Nanobody design against a DUF7710 domain-containing protein

The target is a DUF7710 domain-containing protein from Bacteroidota, or possibly one domain of it: MTEVWVFHGAGGRFTSGVFSTQAQAEVFINRYRLTGILTKYPVDSSAYDWAIQEKLFTPTKPAHYEAGFIQRFTTASQEHYHYDPDDLG

Starting nanobody, numbered sequentially along the chain: QVQLQESGGGLVQAGGSLRLSCAASGSIDDDYGLGWYRQAPGKQRELVAHSTYEGKTKYADSVKGRFTISRDNAKNTVYLQMNSLKPEDTAVYYCNAFDYAGGILGGFYWGQGTQVTVSS

A model of the two together, with the target as the first chain:
Amino acid sequence: MTEVWVFHGAGGRFTSGVFSTQAQAEVFINRYRLTGILTKYPVDSSAYDWAIQEKLFTPTKPAHYEAGFIQRFTTASQEHYHYDPDDLG
Amino acid sequence: QVQLQESGGGLVQAGGSLRLSCAASGSIDDDYGLGWYRQAPGKQRELVAHSTYEGKTKYADSVKGRFTISRDNAKNTVYLQMNSLKPEDTAVYYCNAFDYAGGILGGFYWGQGTQVTVSS
């Protein structure tokens, strides 16, 4: 397994599900009509390291190498999908 | 707080072009990416394009080769040049600011949206 799908529910402090496929995650999301973001993450790599390796982010200042930045790092360049049951009409 | 204001939407024939602009203001700095999402009626909002401050870009597969994102960091403004437009591109386009260090679901900021309609 080289990637997983992580669901962050709106209002949640932690992720509420980790899934092997987008389809499995959507079964959960649609069953309960959830609001949140489903994001694809590489396995055994941080979002920070992955983004640099994929040339989707380049550190340009000292703060970008500091723990506070790295531990909070996320990027819209990761494959992700927004879910809101109200948008489905 | 971050405020975003889009402009440039409208009605265009298939094959035509439009250029969207978005001015970002407020507590925004060089740790923010700027980008564009779109949402068609009855569908979920999807990423169209994203640009980091230093100019690294990501595009949705459906727009690659047709759309170009660019940003003017001095003005905190992001642009979307949309060429070879198709009826499938019809949607409300939202400007987005994204804080790379925003943590759990933090850091998404949205504009009001601008309508793009592509007629066949």
């Amino acid at each position: 397994m080289t990637e997983v799908w992580v669901f962050h529910g709106a209002g949640g402090r932690f992720t509420s599900g980790v899934f092997s496929t987008q389809a499995q995650a959507e079964v959960f999301i649609n069953r309960y009509r959830l609001t949140g973001i489903l994001t694809k993450y590489p396995v055994d790599s941080s979002a920070y390291d992955w983004a640099i390796q994929e040339k989707l982010f380049t550190p340009t200042k000292p703060a970008h190498y500091e723990a506070g930045f790295i531990q909070r790092f996320t990027t819209a360049s990761q494959e992700h999908y927004h879910y809101d049951p109200d948008d489905l009409g | 707080q971050v405020q975003l204001q889009e402009s440039g939407g409208g009605l265009v024939q298939a094959g035509g072009s439009l250029r969207l602009s978005c001015a970002a203001s407020g507590s925004i700095d060089d740790d923010y990416g700027l980008g564009w999402y779109r949402q068609a009626p009855g569908k979920q909002r999807e990423l169209v394009a994203h640009s980091t401050y230093e100019g690294k870009t990501k595009y949705a597969d459906s727009v690659k080769g047709r759309f170009t994102i660019s940003r003017d960091n001095a003005k905190n403004t992001v642009y979307l040049q949309m060429n070879s437009l198709k009826p499938e591109d019809t949607a409300v386009y939202y400007c987005n600011a994204f804080d790379y260090a925003g943590g759990i679901l933090g850091g998404f900021y949205w504009g009001q949206g601008t309508q793009v309609t592509v007629s066949s």

All structures and outcomes here are computed predictions, not laboratory measurements.

Round 1 makes K56N in CDR2, and predicted affinity rises. The lysine lies against target Lys55 and Leu56. Asparagine keeps both contacts, adds Phe57, and hydrogen-bonds to the Lys55 backbone and to Thr58. Its short amide probably suits this loop's exposed polar groups. The mutant becomes the parent.

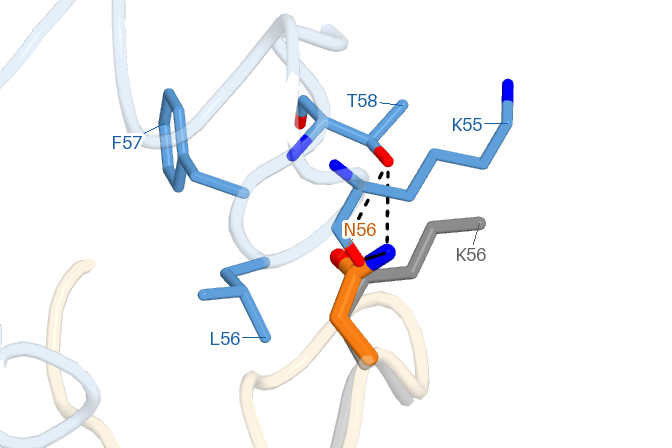
K56N beside target Lys55, Leu56, Phe57 and Thr58, with the old side chain gray, the new one orange and target residues blue. The close-ups each come from a single predicted structure, whose polar contacts are dashed; the description keeps to bonds found in a majority of the models.

Round 2 tries G103A in CDR3, with a negative predicted effect. Glycine only grazes target Arg72 and Thr74, and alanine makes no lasting contact, so contacts explain little. The loop may need glycine's backbone freedom, and Gly103 stays.

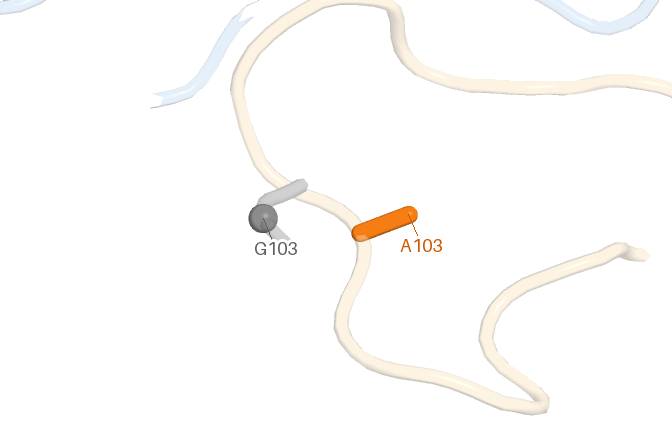
G103A, with the old binder overlaid on the new pose and no target residue near enough to draw.

Round 3 combines E54Q in CDR2 with A101Q in CDR3, and the pair is predicted to boost binding. Gln54 meets target Thr58 and Thr60 just as glutamate does. Where Ala101 touches only target Phe69, Gln101 also lies along Arg72 and hydrogen-bonds to it. This looks like the likelier source of the gain, but the round cannot separate the mutations. Both enter the parent.

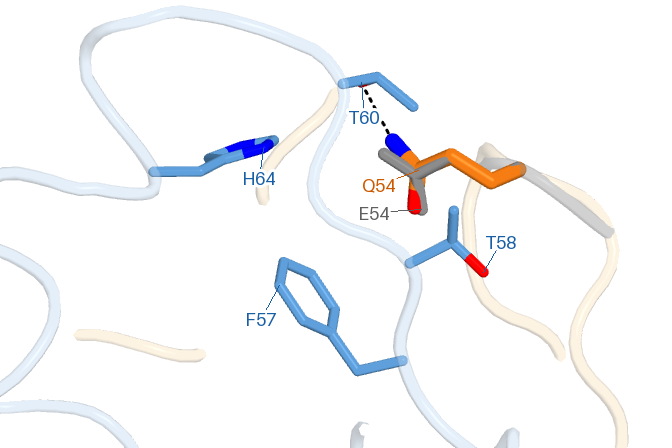
E54Q with target Phe57, Thr58, Thr60 and His64.

In round 4, L105H in CDR3 is predicted to diminish binding. Leucine rests on target His8, Gly9 and Ile37. Histidine retains only His8, adding a hydrogen bond to its backbone, which apparently does not repay the lost nonpolar contact. The parent is unchanged.

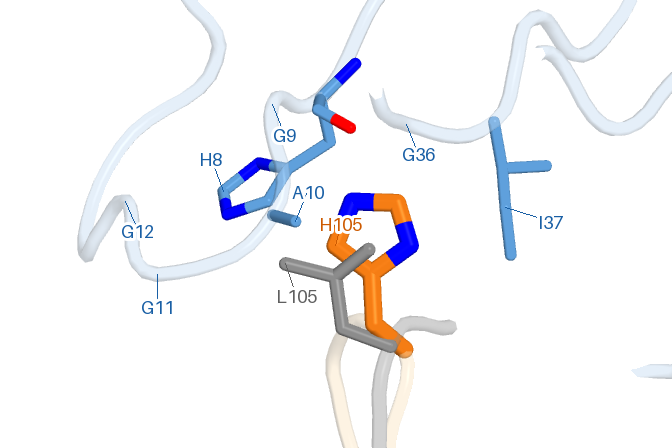
L105H with target His8 through Gly12, Gly36 and Ile37.

Round 5 tests L105F, and predicted affinity falls. Phenylalanine keeps leucine's partners and adds target Ala10 and Gly36, but binder Ile104 loses target Thr74. The wider ring may unsettle its neighbor, suggesting that fit matters more than coverage. Leu105 remains.

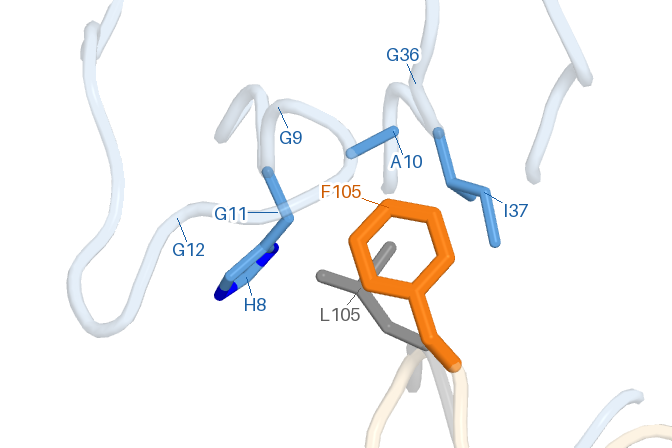
L105F with target His8 through Gly12, Gly36 and Ile37.

Round 6 pairs T52G in CDR2 with Y100L in CDR3 and is predicted to be severely damaging. In the parent, Thr52 brushes target Leu56 and Phe57, while Tyr100 nestles among Phe57, Phe73 and Thr75 and shares a backbone hydrogen bond with Thr74. The mutant cannot be placed reliably on the target, so its contacts are unknown. Losing the ring or loosening CDR2 could be responsible, and neither mutation is kept.

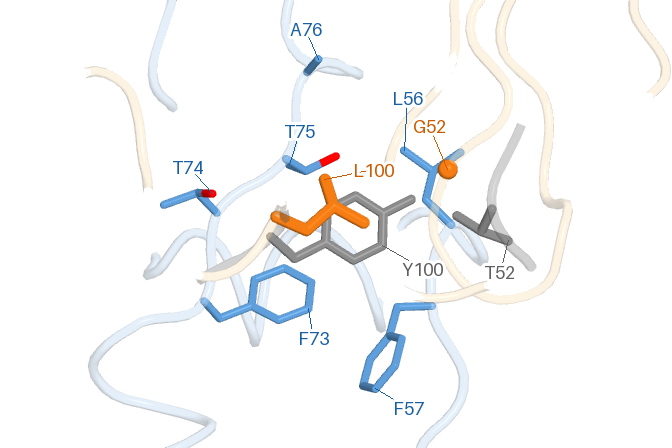
Y100L and T52G with target Leu56, Phe57 and Phe73 through Ala76.

With L105N in round 7, predicted affinity falls sharply. Asparagine gives up leucine's hold on target His8, Gly9 and Ile37 and merely skims His8 and Gly12. Binder Ile104 also comes away from target Ile37 and Thr74. Alongside histidine and phenylalanine, this suggests that the site prefers a medium-sized aliphatic side chain. The parent keeps leucine.

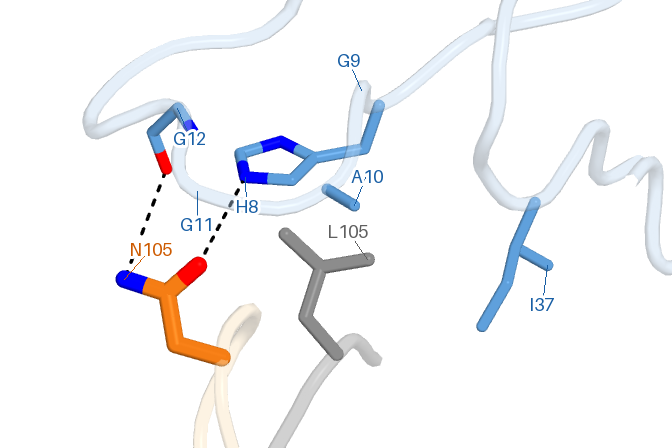
L105N with target His8 through Gly12 and Ile37.

Round 8 introduces D31V in CDR1, and the predicted effect is strongly negative. Aspartate forms a salt bridge with target Lys61, hydrogen-bonds to His64 and touches Phe69. Valine's side chain can form neither polar bond, a plausible cause, although the modelled complex is too uncertain to confirm it. The mutation is dropped.

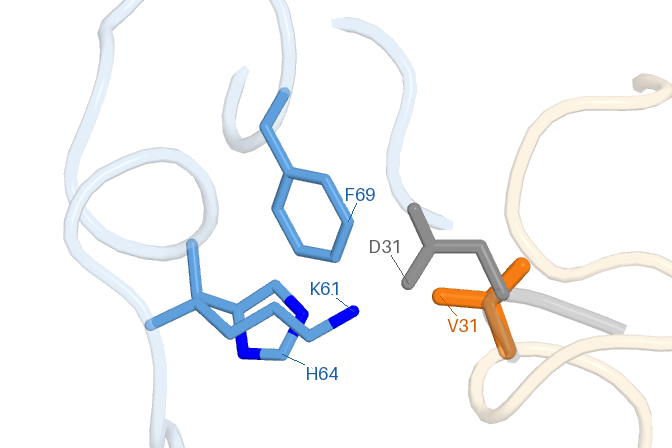
D31V with target Lys61, His64 and Phe69.

The round 9 design, carrying K58G in CDR2, is predicted to bind much worse. Lysine stretches across target Leu56 and Ser77, whereas glycine hardly reaches Leu56. Hydrogen bonds from binder Gln44 to target Asp84 and from binder Gln54 to target Thr60 also vanish. The long side chain may help seat the whole nanobody, and it is retained.

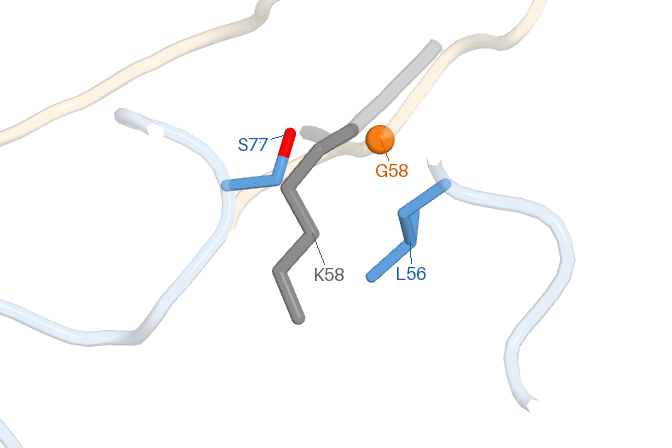
K58G with target Leu56 and Ser77.

Round 10 makes Y100L and I104R in CDR3, which together are predicted to diminish binding greatly. Leu100 keeps target Phe57, Phe73 and the backbone bond to Thr74 but loses Thr75. Ile104 touches target His8, Ile37 and Thr74, while arginine reaches only His8. Both mutations seem to thin the packing, so neither can be blamed alone. Both are discarded.

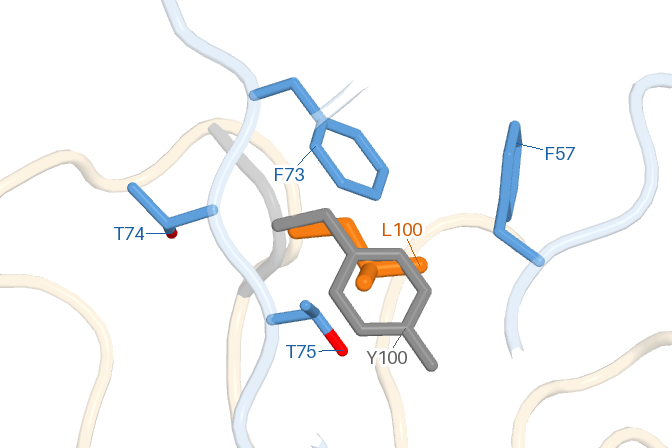
Y100L with target Phe57, Phe73, Thr74 and Thr75.

In round 11, D99I in CDR3 is predicted to be highly damaging. Aspartate has only a glancing contact with target Thr74, and the mutant has no dependable modelled position, so contacts do not explain the result. Asp99 may support the loop's shape, and it stays.

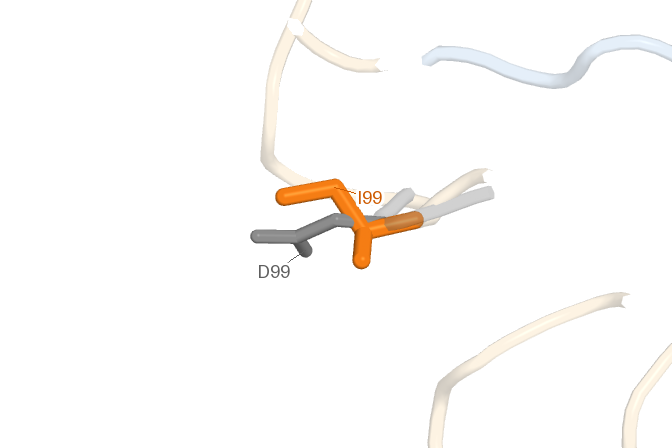
D99I, with no target residue near enough to draw.

Round 12 brings F108K in CDR3, and predicted affinity falls steeply. The phenyl ring sits against target Ile37 and His82, while lysine finds no stable partner. New hydrogen bonds elsewhere, to target Phe69, Arg72 and Ser77, apparently cannot make up for uncovering these strand residues. The parent stands.

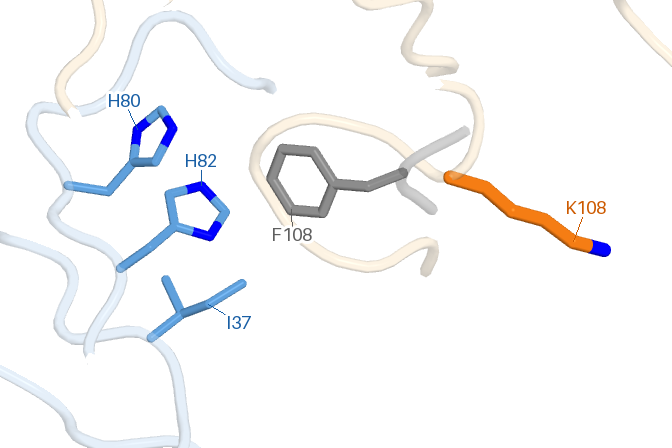
F108K with target Ile37, His80 and His82.

Round 13 joins D31W in CDR1 to N56F in CDR2, and the design is predicted to bind far worse. Bulky rings replace Asp31, which bonds to target Lys61 and His64, and Asn56, which bonds to target Lys55 and Thr58. No trustworthy complex emerges, so lost polar bonds and crowding remain guesses at either site. Neither mutation goes forward.

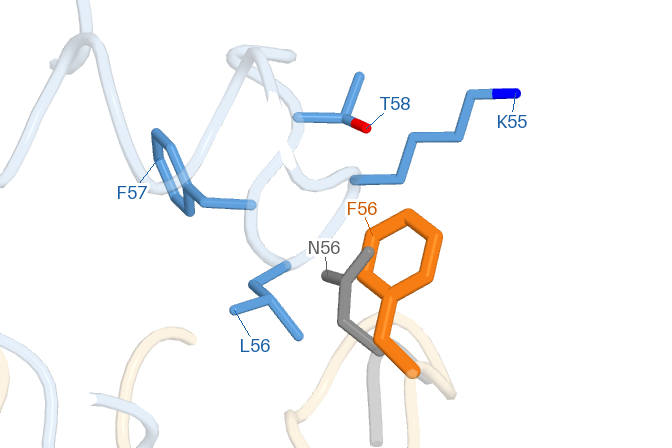
N56F with target Lys55, Leu56, Phe57 and Thr58.

Round 14 makes the reversion Q101A, with a negative predicted effect. Alanine still touches target Phe69 and hydrogen-bonds to Arg72 through its own backbone, but glutamine's side-chain contacts with Arg72 are gone. Because Gln54 is unchanged, this isolates a predicted contribution from Gln101, which is kept. The value of E54Q alone remains unknown.

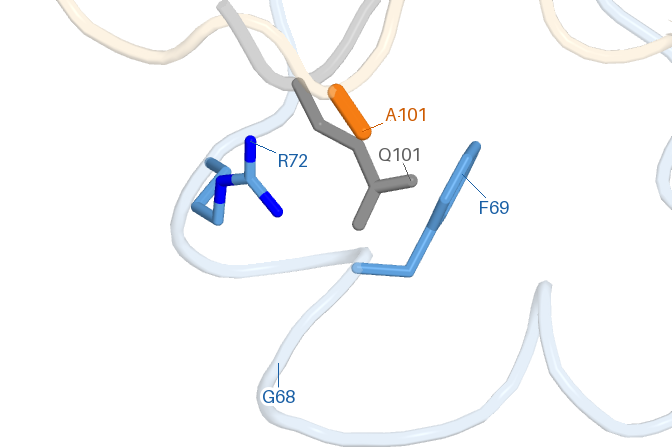
Q101A with target Gly68, Phe69 and Arg72.

In round 15, G33L in CDR1 is predicted to be advantageous. Glycine makes no consistent contact, while leucine reaches target Ala76, probably filling a gap with nonpolar surface. Binder His50 gains a hydrogen bond to target Ser77, and binder Thr52 settles against Leu56. Some contacts are lost, including the salt bridge from binder Asp31 to target Lys61, so that bridge appears dispensable here. This design becomes the parent.

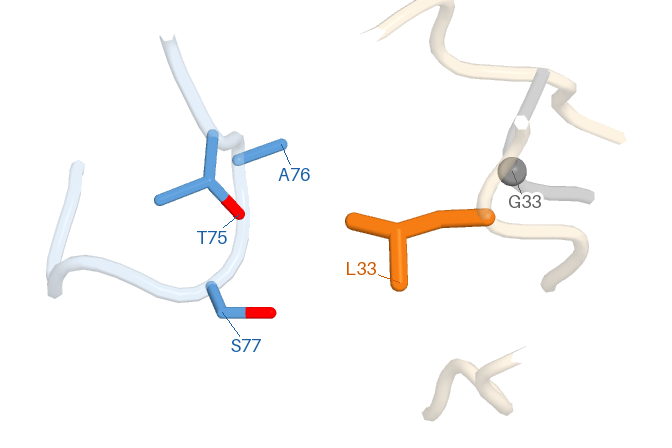
G33L with target Thr75, Ala76 and Ser77.

Round 16 tries I104H, and predicted affinity falls. Histidine holds none of isoleucine's contacts with target His8, Ile37 and Thr74, and the return of the binder's Asp31 salt bridge does not compensate. As with arginine, a polar side chain seems ill suited to this patch. Ile104 stays.

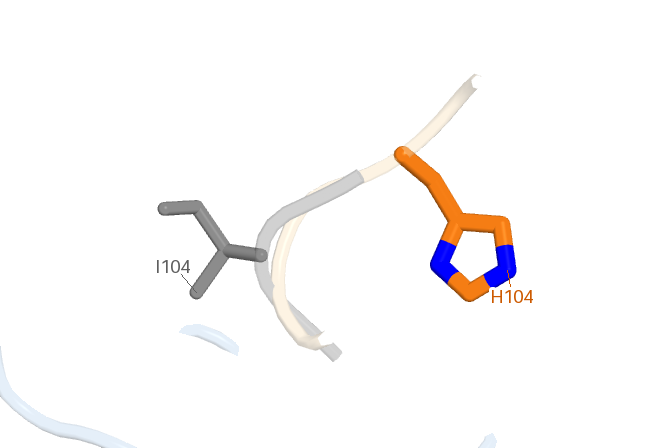
I104H, with the old binder overlaid on the new pose and no target residue near enough to draw.

The best design overall comes from round 15, carries G33L, E54Q, K56N and A101Q, and is predicted to bind far better than the starting nanobody: QVQLQESGGGLVQAGGSLRLSCAASGSIDDDYLLGWYRQAPGKQRELVAHSTYQGNTKYADSVKGRFTISRDNAKNTVYLQMNSLKPEDTAVYYCNAFDYQGGILGGFYWGQGTQVTVSS

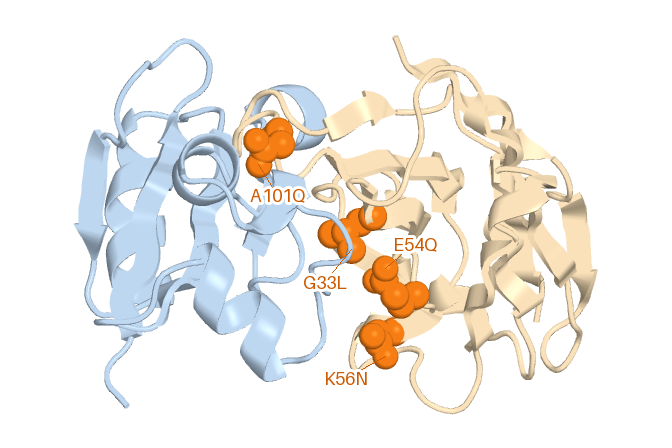
The whole final complex, with the target pale blue, the binder pale orange and side chains that differ from the start as orange spheres.

The predictions favor a binder whose CDR3 lays hydrophobic side chains across two target patches. Aromatic Phe98 and Tyr100 cover target Phe57 and the loop from Phe73 to Ala76, although Phe98 is never mutated and Tyr100 changes only alongside other residues. Ile104, Leu105 and Phe108 cover target His8, Ile37 and His82, with aliphatic side chains preferred at 104 and 105 and a ring preferred over lysine at 108. From CDR1, Leu33 adds nonpolar contact at target Ala76.

Around these patches, the predictions favor polar partners: Asn56 for the target backbone at Lys55, Gln101 for target Arg72, and Asp31 for target His64, with the long Lys58 reaching target Ser77. Framework residues Tyr37, Gln39, Gln44 and Trp110 meet the target between His80 and Leu88, but their preferences are untested.

The models argue against polar or charged replacements at binder positions 104, 105 and 108, a larger ring at 105, and hydrophobic replacements for Asp31. They also disfavor removing the Lys58 side chain and suggest caution at Asp99 and Gly103, which scarcely meet the target but may hold CDR3 in shape.